Substitutions in an antibody Fv against translation initiation factor 5A

The binder covers a surface of strands and neighbouring loops on translation initiation factor 5A from Archaeoglobus fulgidus, where nonpolar side chains lie among acidic and basic ones. Every structure and every effect on binding described here is computed rather than measured.

Target sequence: MKQQVEVRQLREGGYVVIDDEPCEILSISVSKPGKHGAAKARIDAIGIFDSQKRSIVQPVTAKIYVPIVERKRAQIISVTGNVAQLMDLETYETFELEVPEELKDKMEQGREVIYLESLGKRKIERMA

Starting design: VH: QITLKESGPTLVKPTQTLTLTCTFSGFSLSTRGIGVSWIRQPPGKALEWLASILYNDRNHYNPSLKSRLTVTKDTSKNQVVLTMTNMDPVDTATYYCARATIQTSDYWGQGTLVTVSS VL: DIQMTQSPSSLSTSVGDRVTITCRASQDVSFYLAWYQQKPGKAPKLLIYDATKLQSGVASRFSGSGSGTDFTFTISSLQPEDVATYFCQQDSGPPLTFGQGTKLEIK

Predicted starting complex, target first:
Amino acid sequence: MKQQVEVRQLREGGYVVIDDEPCEILSISVSKPGKHGAAKARIDAIGIFDSQKRSIVQPVTAKIYVPIVERKRAQIISVTGNVAQLMDLETYETFELEVPEELKDKMEQGREVIYLESLGKRKIERMA
Amino acid sequence: QITLKESGPTLVKPTQTLTLTCTFSGFSLSTRGIGVSWIRQPPGKALEWLASILYNDRNHYNPSLKSRLTVTKDTSKNQVVLTMTNMDPVDTATYYCARATIQTSDYWGQGTLVTVSS
Amino acid sequence: DIQMTQSPSSLSTSVGDRVTITCRASQDVSFYLAWYQQKPGKAPKLLIYDATKLQSGVASRFSGSGSGTDFTFTISSLQPEDVATYFCQQDSGPPLTFGQGTKLEIK
């Protein structure tokens, strides 16, 4: 689930799709390449799910995709090693996600988490 | 002016837990794209990245050391704390904290030598 | 993990000479490559980021080039104060990895 916008509509702290990956925008730099060139934006971003840097340069009038990013609630069914079994509290779908290192002391059966979902990918964001 | 400084014990016995504190000024860990990394360097050897804590509260660890490392932050004190368990003489190194701007380490502390021996 | 291999491991040359150090990544890191200078007993200092961009306050004799897997660091005219060990680092994302270093000395 993604939408098209013009590059000029993007803002730092917003989202963008680069190489089919949903990313958070870290910086936008706009420049003109000469007297007759269209303004171009360099977008520096970090992947929401893989923490990998991505960059793209586009004219400010170009079309680009922005992802839908959703925050959802799930209950912890079990934790085995570094993997949590979760159940979404609206759909009752069960699935497994890796336990974030920063949450390992807090992840207990029966507690609730907030997880991110975008473009078919999921990760645990925080305790609810 | 951006500064970072490492503090903690300089001598640790084998099997003990090392706790190092990075105290910094001139920037905030709440700023988008900013983090703090811990990097070590054994005498005469290459730099080894240990861990990072980022503005979005995600921690990242060197996979070879992940079970031994914990990084936490105290934003009100401008501090990041590294904990490394089960120290061994091979962990003798200078330990640095550095500001990470989109994961490039642009400002470094002076480093602290930690010696692990009986 | 992305392995970073530097070449050469050491280099001895004369003041005024052009110095070239290479760094190879085991995987494509785009332009996410940094170069550091480390003098004995000191913390590393960032010289080049994003493969080619000079960090503020760094002398213009230092430069970087390359993308993908093959990167080059150049000192256009070696100065006595450039005696140091130089490291590359990929910073496309965790896990972060460094080259093993190149020790630069003056003949």

Binder residues carry H: for the heavy chain or L: for the light chain, and residues without a prefix belong to the target. Numbering is sequential along each chain and follows no antibody scheme. Each mutant is made from, and compared with, the working design, meaning the best one so far.

1. Problem: H:Y55 in CDR-H2 hydrogen-bonds to E24 and lies against L26, H:I102 in CDR-H3 touches L26 and K53, and L:F31 in CDR-L1 rests on R42 and S55. What do H:Y55N, H:I102E and L:F31H do together? Solution: Computed binding is about the same, and the starting design stays. H:N55 has no steady contact, but H:N56 picks up a hydrogen bond to E24. H:E102 keeps a backbone bond to K53, and L:H31 bonds to R42 and D44. New polar contacts may offset the lost packing.

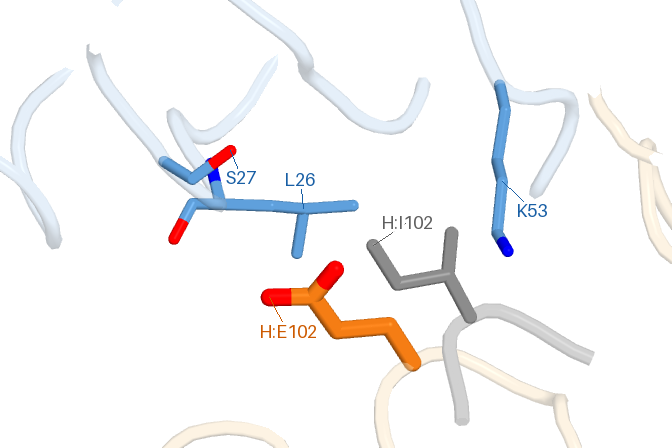
H:I102E near L26, S27 and K53, with the old side chain gray, the new one orange and target residues blue. These views use one predicted model apiece and draw its polar contacts as dashes; the description keeps to bonds found in a majority of the models.

2. Problem: H:G33 in CDR-H1 grazes L26, while H:R58 in CDR-H2 and L:D91 in CDR-L3 form salt bridges with E102 and K53, respectively. What follows from H:G33M, H:R58H and L:D91E? Solution: The mutant comes out far behind in the prediction. It cannot be placed reliably on the target, so its contacts are unknown. Disturbed salt bridges are a possible cause, since histidine is mostly uncharged and glutamate reaches farther than aspartate.

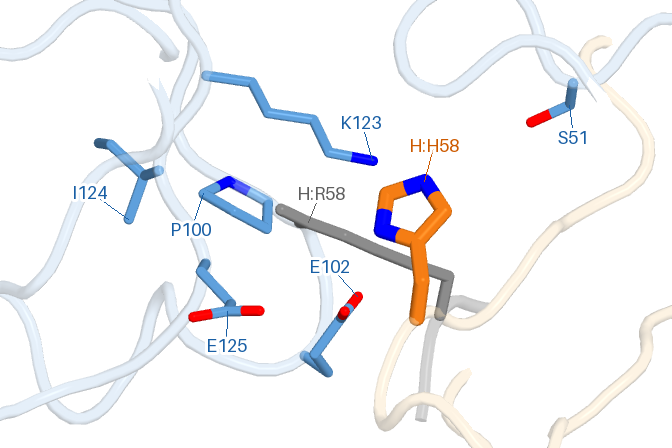
H:R58H, shown with P100, E102, K123 and I124.

3. Problem: H:G33 only brushes L26, whereas H:Y55 engages both E24 and L26. How do H:G33W and H:Y55H fare? Solution: The pair is predicted to diminish binding. The tryptophan covers E24, L26 and I46, but H:H55 has no lasting contact and H:R32 leaves G13 and L26. The bulky indole may displace its neighbours from the surface it covers.

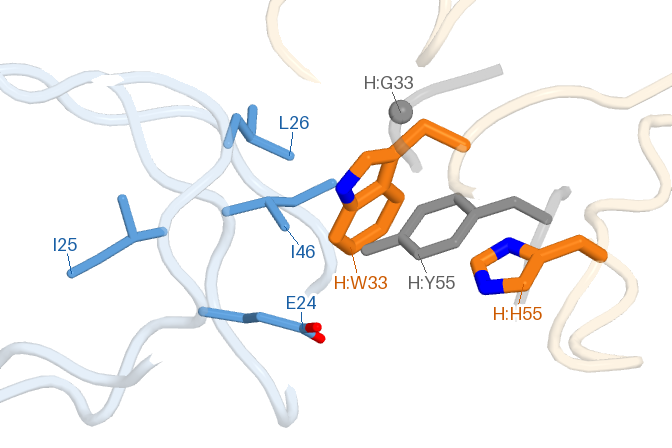
H:G33W and H:Y55H beside E24, L26 and I46.

4. Problem: H:Y61 in CDR-H2 leans on E101. L:Y32 in CDR-L1 lies along K53 and R54 and hydrogen-bonds to S55 and the strand's backbone. What happens with H:Y61N and L:Y32Q? Solution: Computed binding goes down sharply, and no dependable arrangement of the complex emerges. Small amides probably cannot replace the broad faces of the rings, though the two losses cannot be separated.

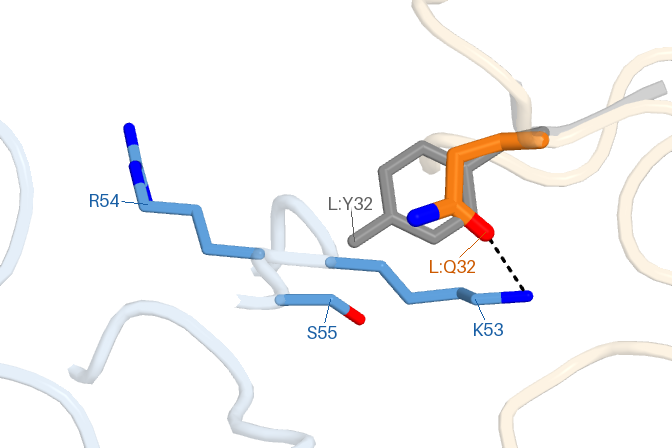
L:Y32Q, shown with K53, R54 and S55.

5. Problem: H:R32 in CDR-H1 forms a salt bridge with E24 and touches G13 and L26, while H:A100 in CDR-H3 has no steady target contact. What do H:R32L and H:A100S change? Solution: This mutant is predicted to bind slightly more weakly. Leucine meets E12, G13 and L26 but cannot pair with E24, and H:S100 stays off the target. H:I102 also loses its backbone bond to K53. Either lost polar contact might contribute.

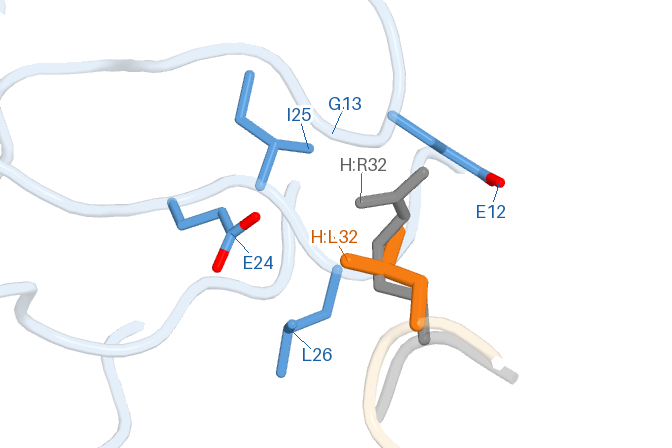
H:R32L among E12, G13, E24 and L26.

6. Problem: Neither H:T101 in CDR-H3 nor L:A51 in CDR-L2 touches the target consistently. What is the effect of H:T101N and L:A51G? Solution: The prediction hardly moves, and neither substitution is kept. Some contacts shift elsewhere, but both new residues remain clear of the target, which probably explains the tolerance.

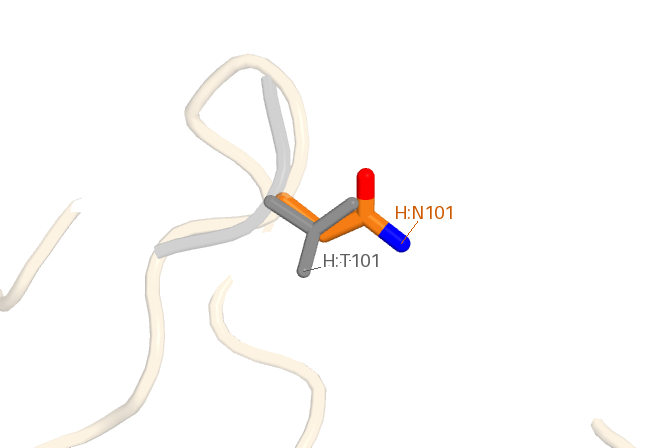
H:T101N, with no target residue close enough to draw.

7. Problem: H:Q103 in CDR-H3 skims I46, S51 and K53, and L:Y32 holds the strand from K53 to S55. Where do H:Q103H and L:Y32Q lead? Solution: The mutant probably comes out behind in the prediction. Histidine bonds to the S51 backbone, while L:Q32 engages K53 but lets go of R54 and S55. Together with mutant 4, this suggests that the strand is better served by a ring at L:32.

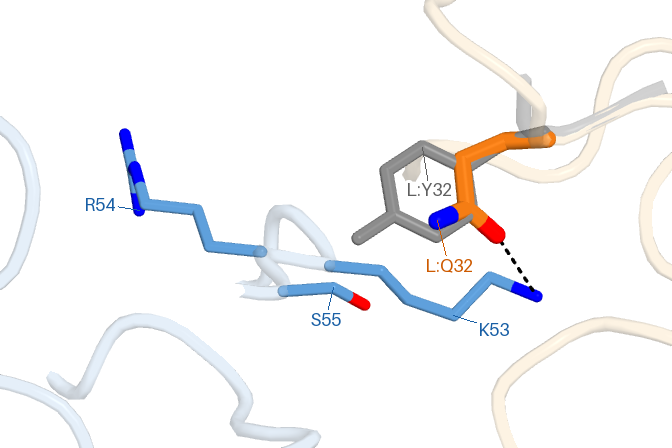
L:Y32Q alongside K53, R54 and S55.

8. Problem: H:R58 pairs with E102, touches P100 and bonds to the I124 backbone, but sits near the positive K123. H:N59 just reaches E102. What comes of H:R58Q and H:N59R? Solution: The pair is predicted to boost binding, and this becomes the working design. H:Q58 makes only faint contact, while H:R59 lies against E102 and bonds to it through its own backbone. Moving the charge along one position may ease repulsion from K123 while keeping hold of the acidic loop.

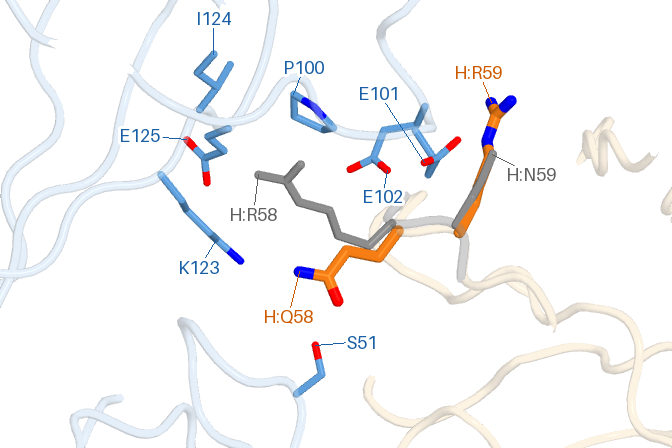
H:R58Q and H:N59R near E101, E102 and K123.

9. Problem: H:Q58 lightly touches S51, E102 and K123, and L:S92 in CDR-L3 shares a backbone-to-backbone hydrogen bond with K53. How does binding respond to H:Q58R and L:S92Y? Solution: Computed binding goes down. Tyrosine keeps the backbone bond and adds contact with Q52, but the arginine returns beside K123 without a salt bridge. That uncompensated charge may be costly, as may the K53 contacts lost by H:I102 and H:T104.

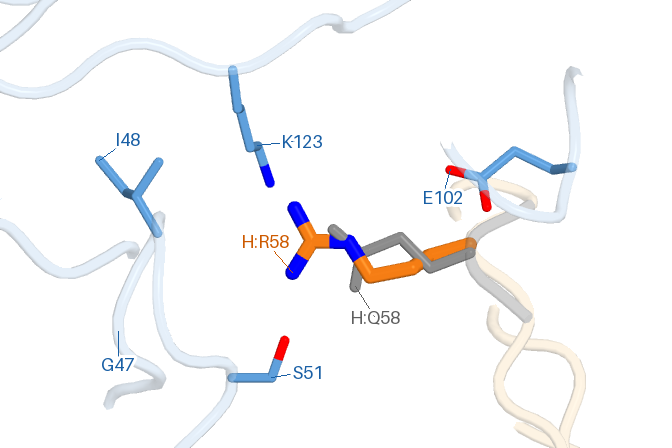
H:Q58R, shown with S51, E102 and K123.

10. Problem: H:Q103 now grazes only S51, L:A51 is off the target, and L:S92 holds the K53 backbone. What do H:Q103W, L:A51G and L:S92L produce? Solution: The mutant is predicted to bind more tightly, and all three substitutions carry forward. Tryptophan settles against I46 and K53 and bonds to the S51 backbone. Leucine adds contact with Q52, and L:G51 makes none. Added nonpolar packing is the likely reason, although no substitution is tested alone.

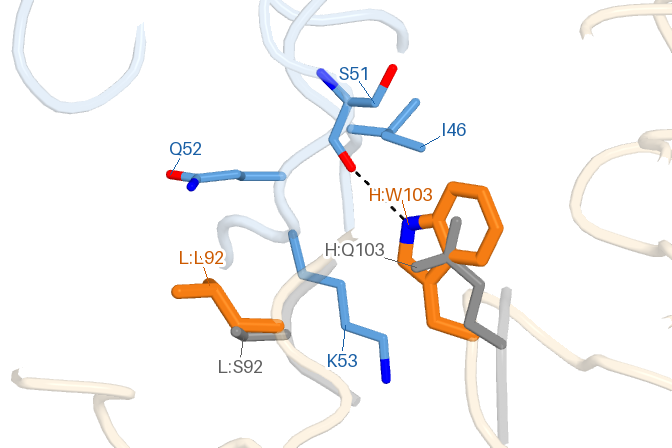
L:S92L and H:Q103W with I46, S51, Q52 and K53.

11. Problem: H:T101 brushes K53, while L:L92 rests on Q52 and bonds to the K53 backbone. What results from H:T101L and L:L92K? Solution: Predicted binding is essentially level, so the working design stands. Both new residues repeat the old contacts. Lysine's hydrocarbon stem can plausibly stand in for leucine, and a backbone bond needs no particular side chain.

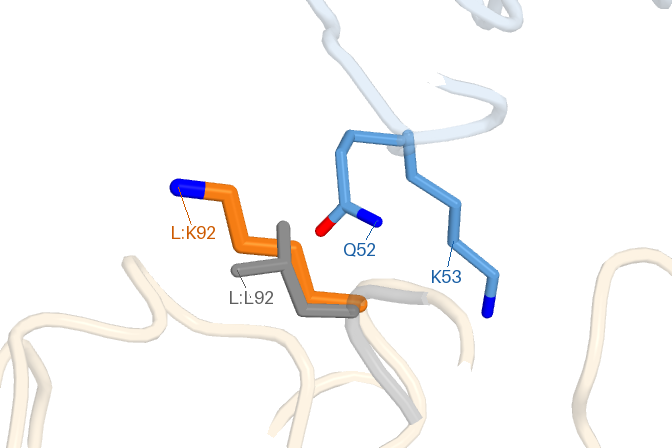
L:L92K next to Q52 and K53.

12. Problem: H:H60 in CDR-H2 has marginal contact with S51, as L:F31 now does with R42 and S55. How do H:H60D and L:F31K compare? Solution: They leave computed binding about where it is and are not adopted. H:D60 makes no steady contact, and L:K31 bonds to S55 while bringing positive charge near R42. The bond and the repulsion may roughly cancel.

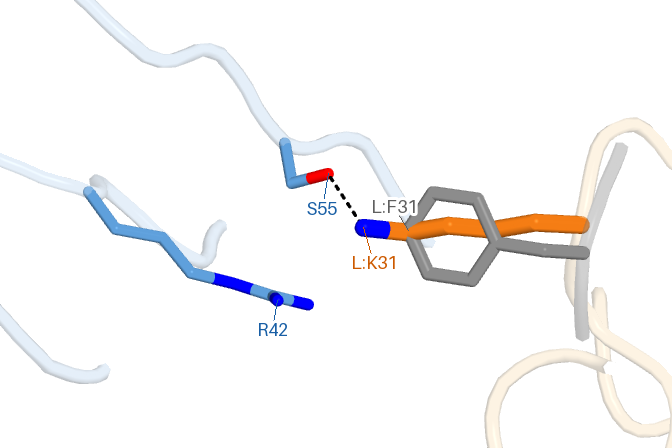
L:F31K near R42 and S55.

13. Problem: H:H60 skims S51, and H:W103 lies on I46 and K53 while bonding to the S51 backbone. What happens with H:H60I and H:W103Q? Solution: This mutant is predicted to bind far more weakly. Isoleucine still only skims S51, and glutamine keeps the hydrogen bond but loses the packing. That points to the value of the ring, although H:R59 also loses its bond to E102 and the framework residue H:K66 leaves E101.

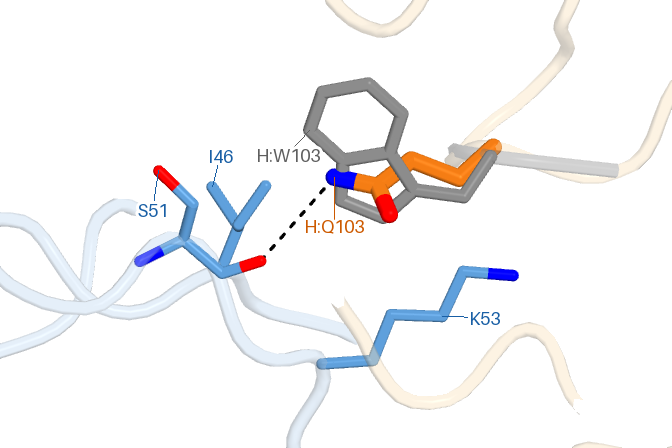
H:W103Q beside I46, S51 and K53.

14. Problem: With H:W103 covering I46 and K53, and L:F31 just touching R42 and S55, what do H:W103Y and L:F31K do? Solution: The mutant comes out slightly ahead in the prediction and becomes the working design. Tyrosine preserves the packing and the S51 backbone bond. Lysine bonds to S55 near R42, which loses its salt bridge to L:D50. These contacts do not clearly explain the small gain.

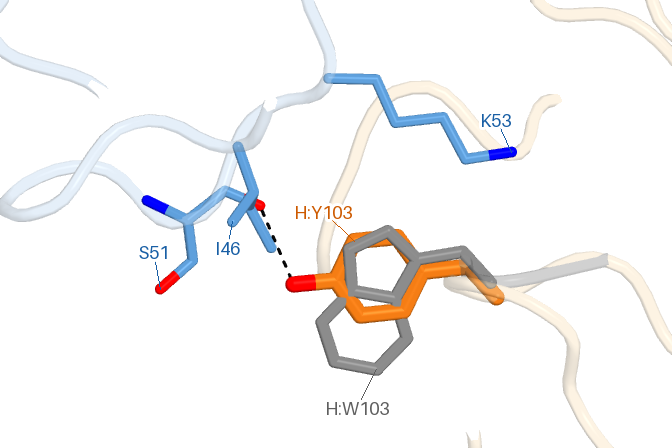
H:W103Y, shown with I46, S51 and K53.

15. Problem: H:T104 in CDR-H3 hydrogen-bonds to K53, and L:Y32 bonds to S55 while lying along K53 and R54. What is the effect of H:T104D and L:Y32F? Solution: Computed binding goes down slightly. Phenylalanine still covers the strand but makes no hydrogen bonds, and aspartate scarcely reaches K53 despite its opposite charge. The missing bonds probably account for the modest cost.

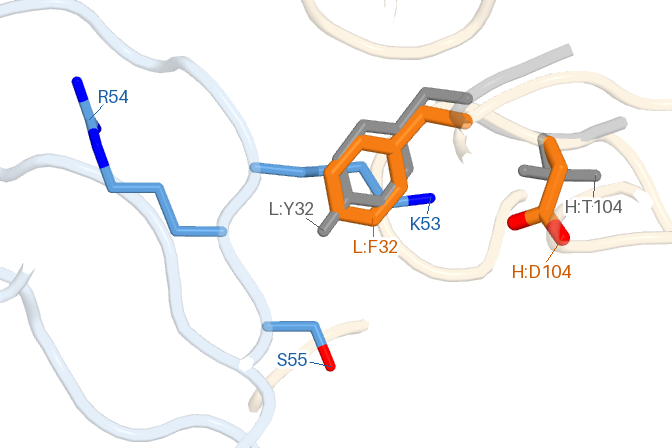
L:Y32F and H:T104D around K53, R54 and S55.

16. Problem: H:Y103 sits against I46 and K53, and L:L92 against Q52. Where do H:Y103W and L:L92A lead? Solution: The prediction shows no clear change, and the working design is retained. Tryptophan holds I46 and the S51 backbone, while alanine gives up Q52 but keeps the backbone bond to K53. Either ring seems to serve, and contacts regained by L:D50 and L:P94 may make up for the smaller side chain.

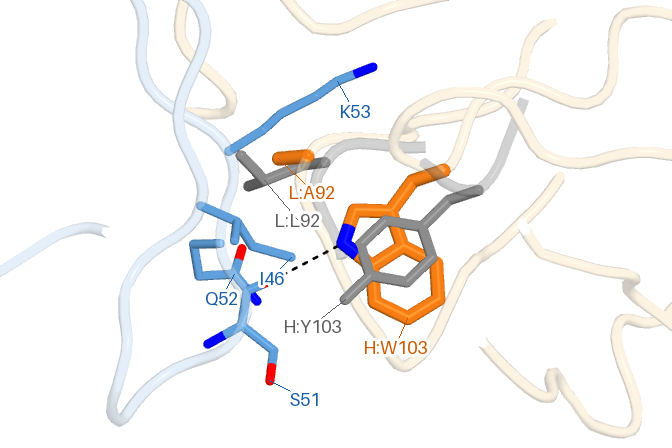
H:Y103W and L:L92A with I46, S51, Q52 and K53.

17. Problem: H:Q58 grazes S51, E102 and K123, H:R59 holds E102, and L:P94 in CDR-L3 brushes S51. What follows from H:Q58R, H:R59Y and L:P94S? Solution: Together they are predicted to diminish binding greatly. H:R58 pairs with E24 but lies near K123, H:Y59 touches E102 without the hydrogen bond, and L:S94 has no steady contact. Removing positive charge beside the acidic loop may hurt, as may losing proline's stiffening of CDR-L3.

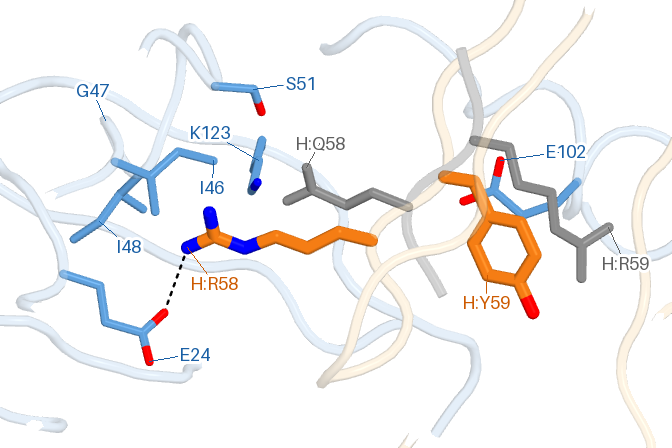
H:Q58R and H:R59Y near E24, E102 and K123.

18. Problem: H:R32 pairs with E24, H:Q58 makes glancing contacts near K123, and L:L92 touches Q52. How do H:R32L, H:Q58R and L:L92R fare? Solution: Computed binding stays much the same, and none is carried forward. H:L32 meets E12, G13 and L26, and L:R92 keeps only the backbone bond to K53. H:R58 forms a salt bridge with E102, which may compensate for its closeness to K123.

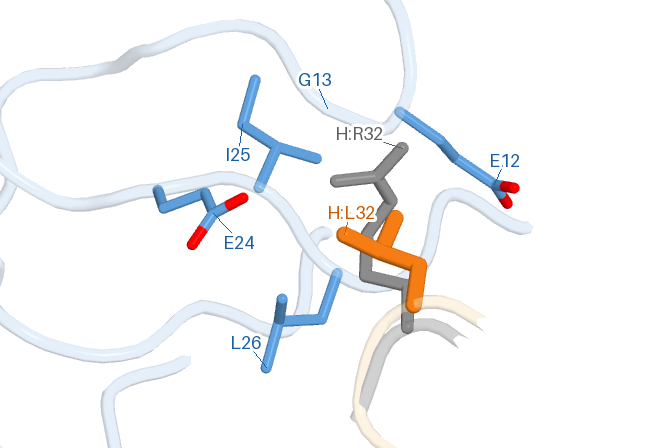
H:R32L, shown with E12, G13, E24 and L26.

19. Problem: H:Q58 lies loosely by S51, E102 and K123, while H:Y103 covers I46 and K53 and bonds to the S51 backbone. What comes of H:Q58R and H:Y103F? Solution: The prediction is roughly a tie, so the working design remains. H:R58 again pairs with E102 near K123, and also bonds to S51. Phenylalanine keeps the packing without the hydrogen bond, suggesting that the ring matters more than the hydroxyl.

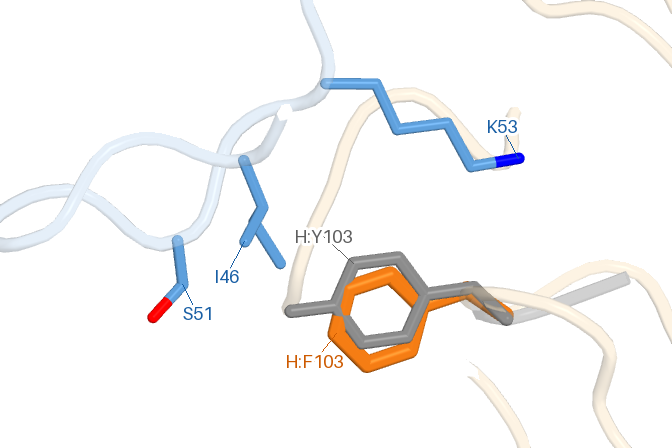
H:Y103F beside I46, S51 and K53.

The best design overall is mutant 14, which differs from the start by H:R58Q, H:N59R, H:Q103Y, L:F31K, L:A51G and L:S92L. It is predicted to bind far more tightly than the starting design, and its interface is modelled with confidence.

Final design: VH: QITLKESGPTLVKPTQTLTLTCTFSGFSLSTRGIGVSWIRQPPGKALEWLASILYNDQRHYNPSLKSRLTVTKDTSKNQVVLTMTNMDPVDTATYYCARATIYTSDYWGQGTLVTVSS VL: DIQMTQSPSSLSTSVGDRVTITCRASQDVSKYLAWYQQKPGKAPKLLIYDGTKLQSGVASRFSGSGSGTDFTFTISSLQPEDVATYFCQQDLGPPLTFGQGTKLEIK

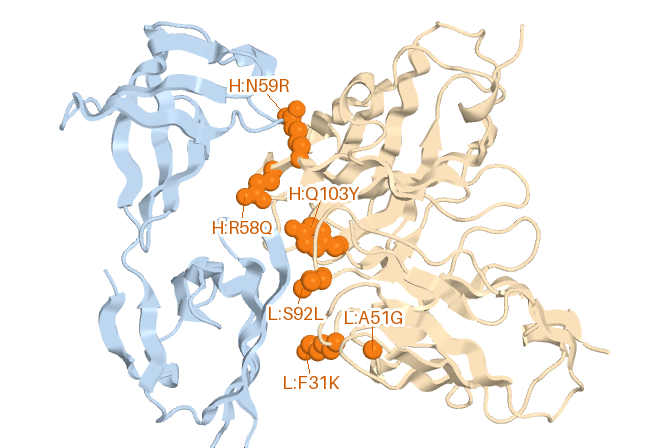
The whole final complex, with the target pale blue, the binder pale orange and side chains that differ from the start as orange spheres.

Because the substitutions come in groups, what this target wants at any one position is an inference. The predictions favor an aromatic ring at H:103 over I46 and K53, with tyrosine, tryptophan and phenylalanine all serving. They also favor a close hold on the strand from S51 to S55, with tyrosine at L:32, the L:D91 salt bridge and H:T104 hydrogen bond to K53, and backbone bonds from H:102 and L:92. The side chains at L:31 and L:92 appear to have more freedom.

At the acidic loop, the predictions favor arginine at H:59 beside a neutral H:58, with H:Y61 and H:K66 on E101. H:R32 and H:Y55 engage E24 but seem more replaceable. The changes they suggest avoiding are glutamine in place of the rings at H:103 and L:32, bulky residues at H:33, and a positive H:58 beside K123 that lacks a salt bridge to E102.